# Shaping a minibinder against phosphinothricin acetyltransferase

A leucine projects from a surface helix of the target, phosphinothricin acetyltransferase from the Bacteroidota/Chlorobiota group, and a 71-residue minibinder sets two helices around it. All the structures and binding effects described here are computed predictions, not laboratory measurements.

Target sequence: MNIHFKPIQESDFTKIKKIYDYYILTSTATFHTEPITIQELKESIYINHPIYLSFGIFREDEFIGFTYLCPYKKRQAYNRSAEITLYFQPEVTGKGIGKTVIQFMDREAKKIGLKNLLAVICAENMGSIQLFKKNDYVECAHFKNVGEKFERILDVVIYQKEL

Starting binder: SKLYDEIKKNVGLLAKRMSRKRLKRTVKSFADTFGLTDEFAKLYKEPAAMRDKYVEENPDVLAAREAAAAQ

This is the structural model for those sequences.
């Protein structure tokens, strides 16, 4: 086990933007279709928030990815739930890194009183689906034909873990 | 490189419905993000051609969008 977590700081957003822009350009891991601004990132990734935690992921001294919680929906009845997101630099290798991140975030979310985590995943992203599924998340929704990217019509699935 | 080729192809797929101005901005922003600012002209050419082909093949849709935007 070679990774550690540091709360996201202002100075991390340039690295986060580069990783996010890579997946915007190359994949359906995100449904953004244009480069993301740092201001847009800050709408979902909070610094020092007591509930919606965010962490840089480091291997030794290298920033290799990030993970964060954001509100599932704005209406207050949803406050018991959060959406979980993680991204790694595209060249990152090593067995169990994704599992380690999910287990860390599950524990931190449970400590602060969240009751549900929701992973919102493009249905063709089998790697992400298997990662969450192997970490005790269960498919709870399948939205057909709700997205379009790269001239393809895309489904969304939601995987849920009760904490 | 793979990233260079992905910008040229994938921006075209993402941006077929963009104005030329928005397309230039998008290519420039990706190029800047990935340290390819000096390659803008080469990176822009294929996405622009893909966008222009889409407009040529869909003239009624574009004319309606331009008429709506002008109001």

That leucine is target L25. The binder's first helix meets it through I7 and N10 and runs on toward target F150, while the second lies across target K18, D21 and P35. Each trial modifies the template, meaning the best design so far.

## Trial 1: E6Y and F30Y

Binder E6, in helix 1, rests against target T26, and F30, in helix 2, sits among target D21, I24, L25 and P35. Carrying tyrosine at both positions, the binder is predicted to be far weaker than the template. No reliable pose emerges. The added hydroxyl at position 30 may be hard to bury, but either substitution could be responsible.

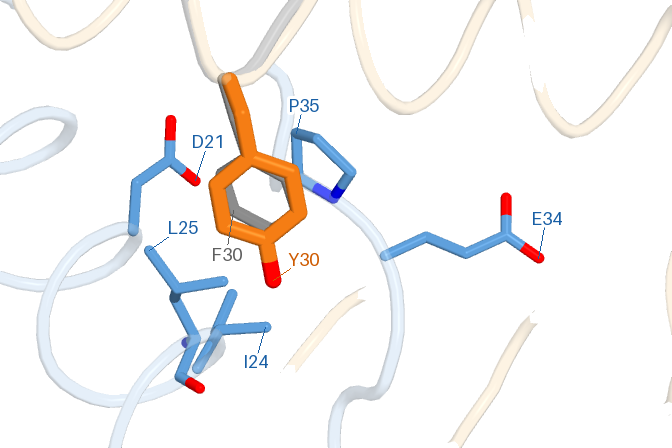
F30Y, with the old side chain in gray, the new one in orange, and target D21, I24, L25, E34 and P35 in blue. Here and below, any dashes link polar atoms that lie close in one sampled model; the text goes by what most predictions agree on, which may be fewer bonds.

## Trial 2: I7V

Binder I7 leans on target L25 from helix 1, and valine shortens it by one carbon. In the prediction, I7V seems to hurt binding. The variant has no dependable placement, and my guess is that valine falls short of the leucine.

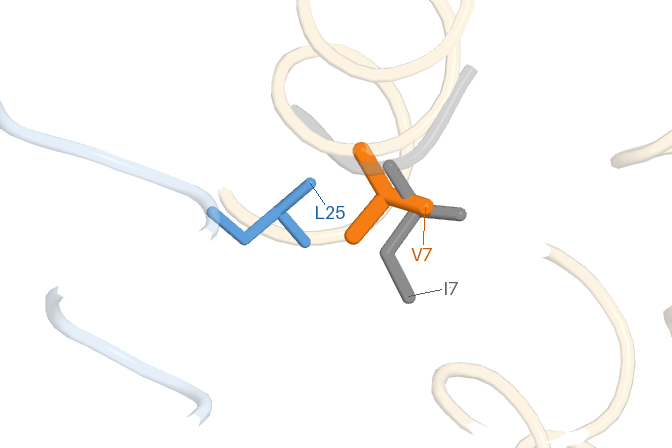
I7V beside target L25.

## Trial 3: R22H and F30I

Both substitutions are in helix 2, where R22 forms a salt bridge with target E34 and F30 covers the patch around target L25. Taken together, they appear to disfavor binding in the model. The new contacts are uncertain. Histidine is short and mostly neutral, and isoleucine lacks a flat ring, so either could cost an interaction.

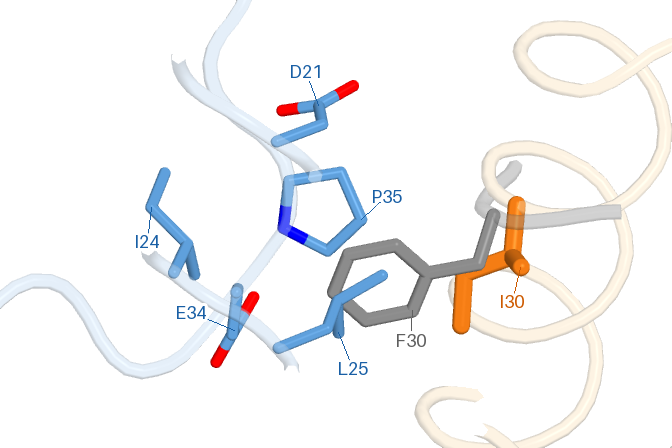
F30I among target D21, I24, L25, E34 and P35.

## Trial 4: F30N

Here binder F30 alone changes, its ring against target I24, L25 and P35 giving way to a small amide. The predicted consequence for complex formation is a large loss. The binder finds no convincing pose, which suggests that this patch needs the broad nonpolar face of the ring.

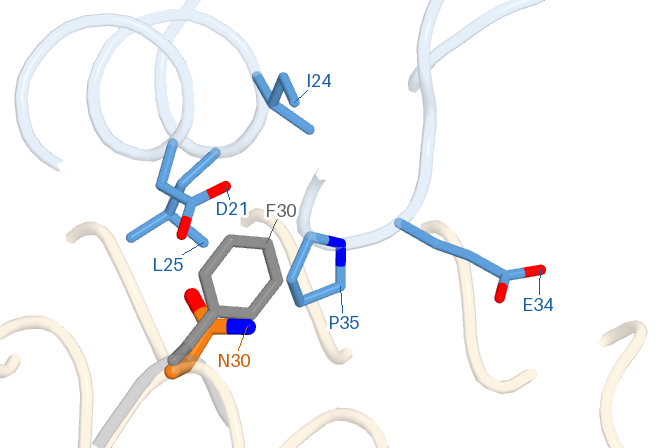
F30N with target D21, I24, L25, E34 and P35.

## Trial 5: F30E

The same ring, which also touches target D21, now becomes glutamate. The modelled F30E variant looks like a far worse binder than the template. Its placement is unresolved. Besides losing the ring, it would probably put a negative charge close to that aspartate.

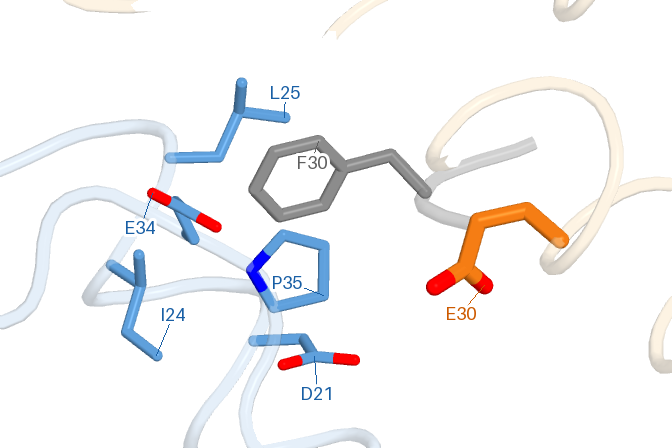
F30E near target D21, I24, L25, E34 and P35.

## Trial 6: L3I and S19T

Binder L3 touches target Y22 from the start of helix 1, while S19, in the following loop, has no lasting target contact. With L3I and S19T, the binder is expected to be stronger than the template, and both are carried forward.

I3 still meets target Y22, and T19 stays free of the target. The gains lie elsewhere: binder E6 now reaches target L25, and binder K16 lies against target E151 in a salt bridge. The β-branched side chains may subtly reseat the helix and loop, though I cannot credit either alone.

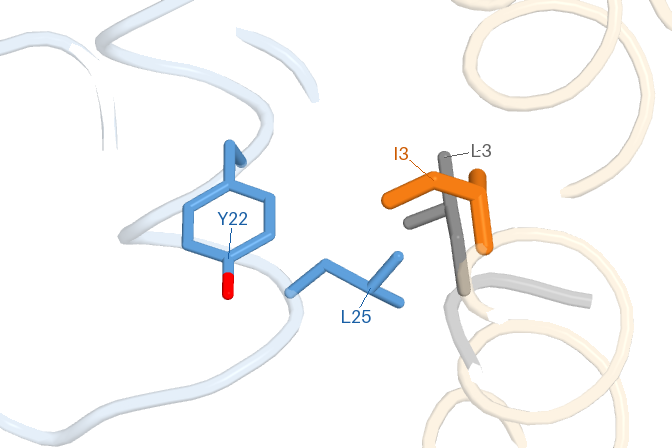
L3I beside target Y22 and L25.

## Trial 7: R65Q

Binder R65 lies in helix 4 and has no steady partner on the target. R65Q seems neutral for predicted binding, so the template stays. Glutamine makes no regular contact either, which probably explains the indifference.

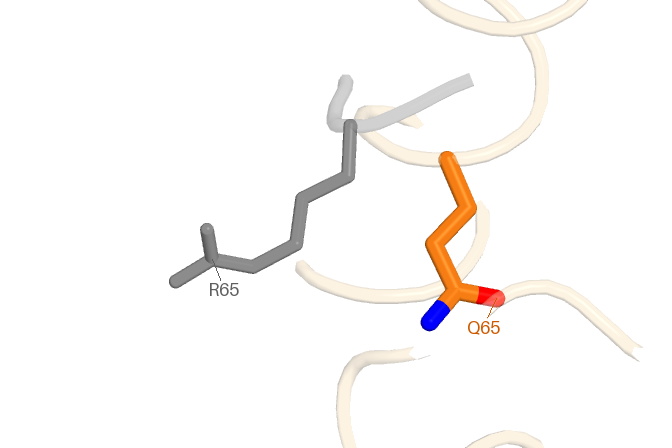
R65Q, with no target residue near enough to draw.

## Trial 8: E6K and S29Y

Binder E6 now touches target L25 and T26, and S29 in helix 2 touches target P35. As a pair, E6K and S29Y are predicted to disfavor binding strongly. No clear bound arrangement remains. Tyrosine could crowd the proline, but the charge reversal at position 6 may matter as well.

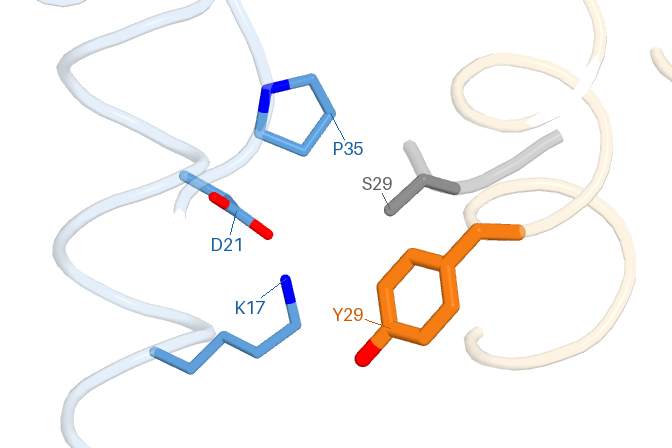
S29Y with target K17, D21 and P35.

## Trial 9: M18L and F30Q

Binder M18 reaches from the loop to target E34, and F30 lies between target L25 and P35. The computed effect of M18L with F30Q is a large loss of binding. There is no trustworthy pose to inspect. I suspect the glutamine, given the earlier single substitutions at position 30, but this trial does not isolate it.

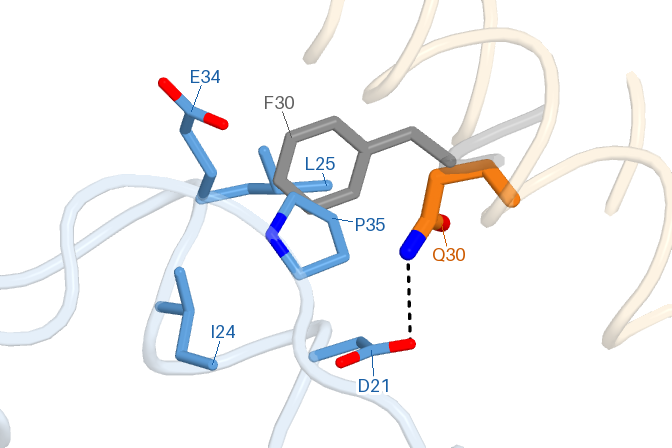
F30Q among target D21, I24, L25, E34 and P35.

## Trial 10: F34L

Binder F34, a helical turn beyond F30, rests on target K18, D21 and Y22. In the model, the F34L variant looks like a much worse binder than the template. Its contacts cannot be assigned. Leucine keeps the hydrophobicity, so the likely shortfall is the reach and flat shape of the ring beside the target's tyrosine.

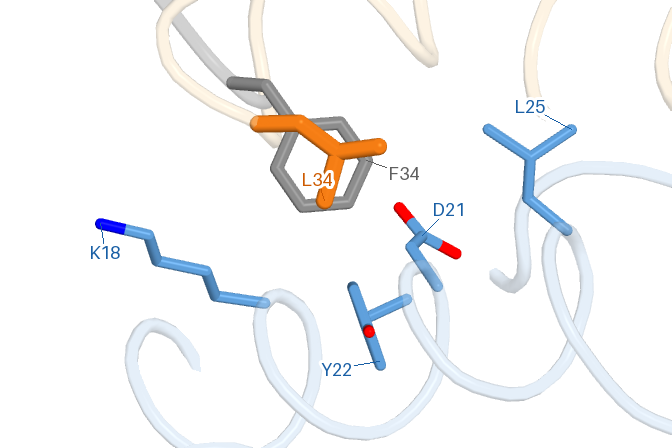
F34L with target K18, D21, Y22 and L25.

## Trial 11: F30N

Asparagine again replaces the ring that contacts target D21, I24, L25 and P35, now in a binder with I3 and T19. Carrying F30N, the binder is predicted to be far weaker than the template. It again lacks a settled pose, so the contacts gained in trial 6 apparently cannot compensate.

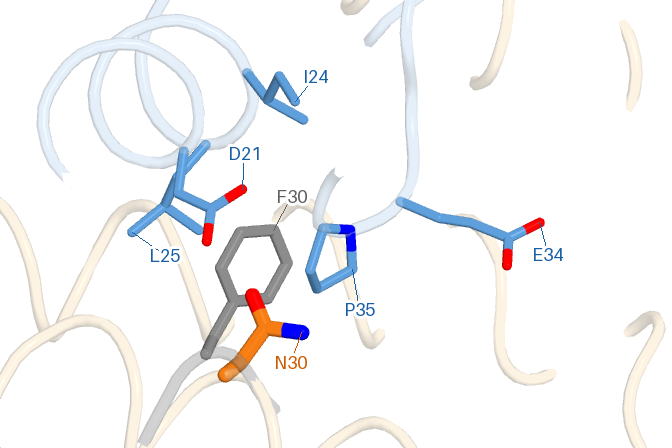
F30N beside target D21, I24, L25, E34 and P35.

## Trial 12: M18S

The binder's loop methionine, which lies against target E34, becomes serine. M18S seems to help predicted binding, and it joins the template. S18 has no persistent target contact, so the contacts do not explain the gain. A small polar residue may simply suit this loop better.

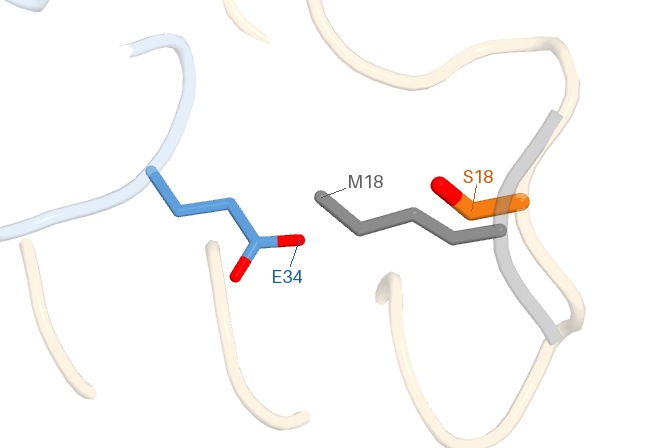
M18S near target E34.

## Trial 13: N10L

Binder N10, in helix 1, hydrogen bonds to the backbone of target L25 and touches target F150. Taken on its own, N10L appears to disfavor binding heavily in the prediction. The complex is no longer well defined. Leucine is similar in size but cannot make that hydrogen bond, and it would probably leave a backbone group covered and unpaired.

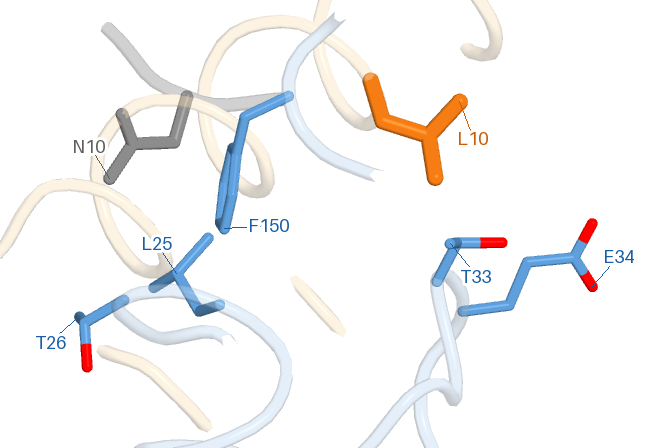
N10L with target L25, T26, T33, E34 and F150.

## Trial 14: S29G and A48L

Binder S29 sits against target P35, while A48 in helix 3 makes no consistent target contact. The predicted consequence of S29G with A48L is a gain in binding, and both enter the template.

G29 only grazes the proline and L48 stays off the interface, but binder F30 now also reaches target E34. Removing the serine side chain may let helix 2 settle closer, or the leucine may steady the binder's fold. The two effects cannot be separated here.

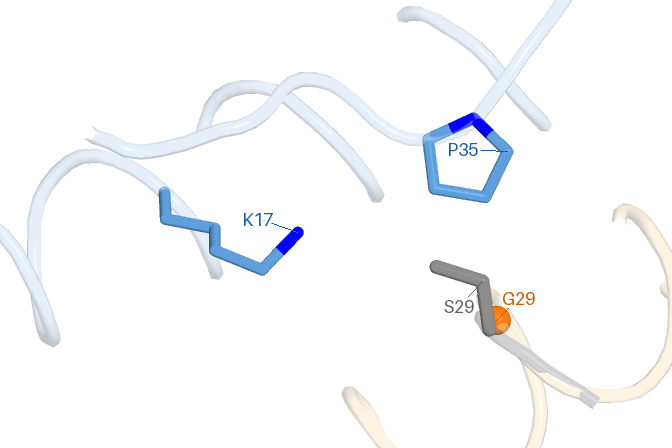
S29G beside target K17 and P35.

## Trial 15: F34E

Glutamate replaces the binder ring that lies on target K18, D21 and Y22. The computed F34E variant looks like a far poorer binder than the template. It has no credible docking position. As with leucine, losing the aromatic surface is the likely cause, perhaps compounded by repulsion from target D21.

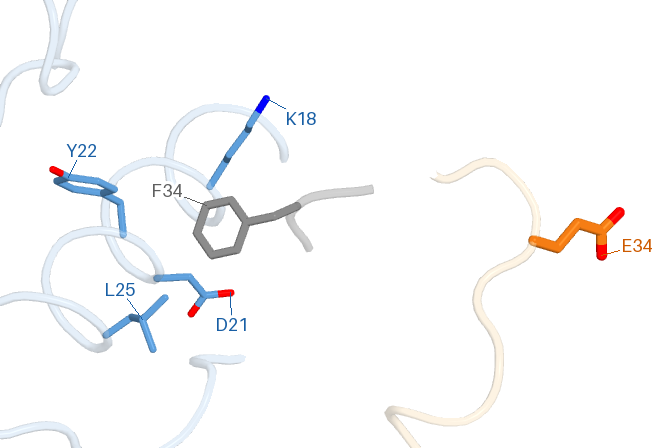
F34E among target K18, D21, Y22 and L25.

## Trial 16: N10L

N10L returns on the updated template, replacing the amide that bonds to the backbone of target L25 beside target F150. With it, the binder is expected to be much weaker than the template. The pose is again indeterminate, and the same result in two backgrounds strengthens the case for the hydrogen bond.

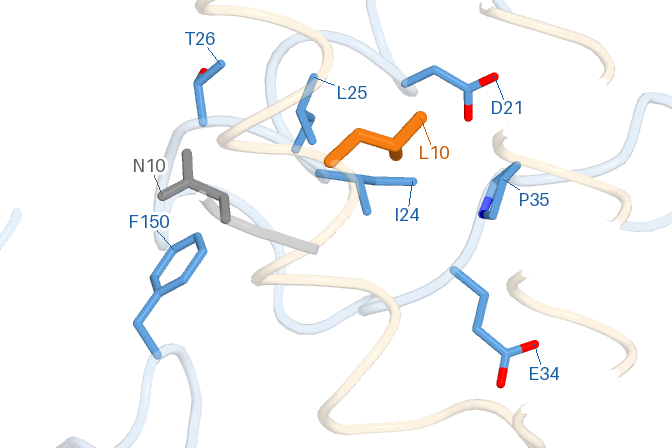
N10L with nearby target residues, including I24, L25, T26 and F150.

## Trial 17: L14Y and F30S

Binder L14, in helix 1, nestles among target L25, T33, K149 and F150, while F30 spans target D21, I24, L25, E34 and P35. In the model, L14Y with F30S seems to hurt binding badly. No new contacts can be read with confidence. Losing the ring at position 30 could suffice, so this says little about tyrosine at 14.

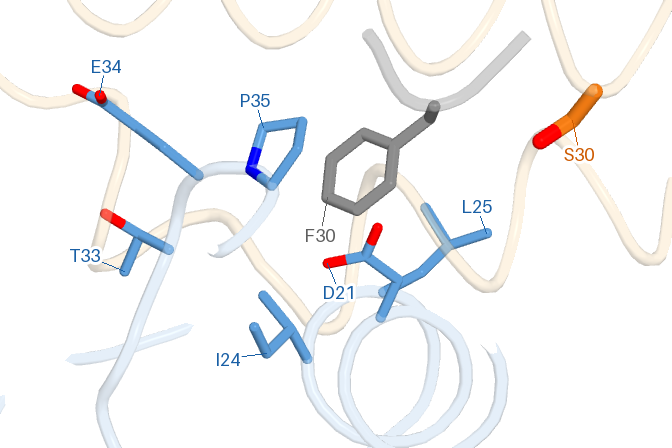
F30S with target D21, I24, L25, T33, E34 and P35.

## Trial 18: L14V

Binder L14, which links target L25 to the loop bearing K149 and F150, now changes alone. By itself, L14V is predicted to disfavor binding sharply. The binder cannot be placed reliably. Valine is probably too short to span these surfaces, and it is also less comfortable in a helix.

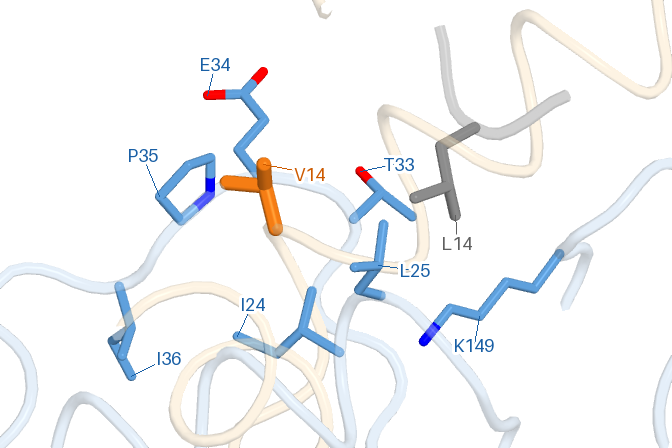
L14V with nearby target residues, including L25, T33 and K149.

## Trial 19: F30L

Leucine takes the place of binder F30, between the target's L25 helix and its E34 and P35 loop. The modelled result for complex formation is a large loss. No firm pose is found, which suggests that hydrophobicity is not enough here without the size and shape of phenylalanine.

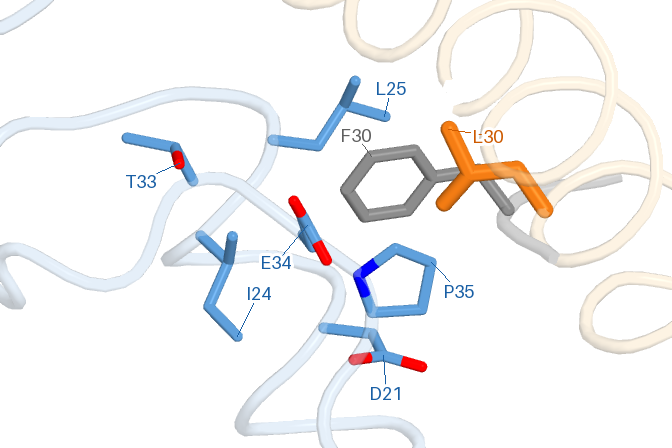
F30L among target D21, I24, L25, T33, E34 and P35.

## The final design

The best design is the template from trial 14, carrying L3I, M18S, S19T, S29G and A48L. It is predicted to bind far better than the starting design, and its interface is modelled with confidence.

Final binder: SKIYDEIKKNVGLLAKRSTRKRLKRTVKGFADTFGLTDEFAKLYKEPLAMRDKYVEENPDVLAAREAAAAQ

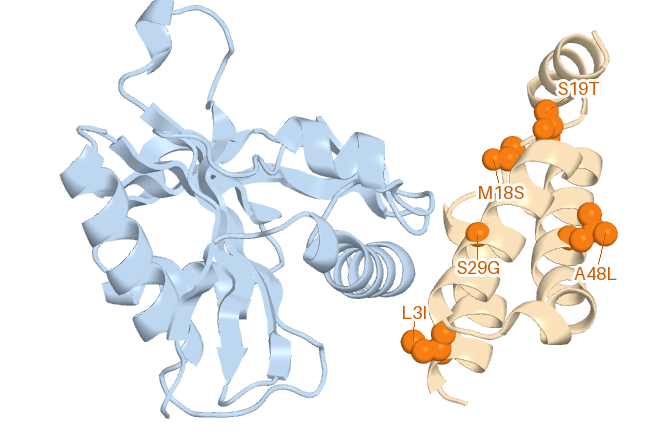
The final complex, with the target in pale blue, the binder in pale orange and the side chains that differ from the start as orange spheres.

## What this target wants

The predictions favor close nonpolar packing around target L25 and its neighbors. On binder helix 2, that means phenylalanine at both 30 and 34, where even leucine falls well short. On helix 1, it means isoleucine at 7, leucine at 14, and asparagine at 10 to hydrogen bond with the target backbone.

Polar contacts line the edge of the final model: binder K16 pairs with target E151, binder R22 with target E34, and binder T33 with target D21, though none is tested alone. The starting salt bridges from binder R17 to target E148 and E151 are absent by the end. Serine is favored over methionine at binder position 18, while I3 with T19, and G29 with L48, are supported only as pairs.

The predictions argue against shortening binder residues 7 or 14, replacing the amide at 10 with a nonpolar side chain, and trading either phenylalanine for an aliphatic or polar residue. Bulk at binder position 29, next to target P35, is also suspect, on weaker evidence.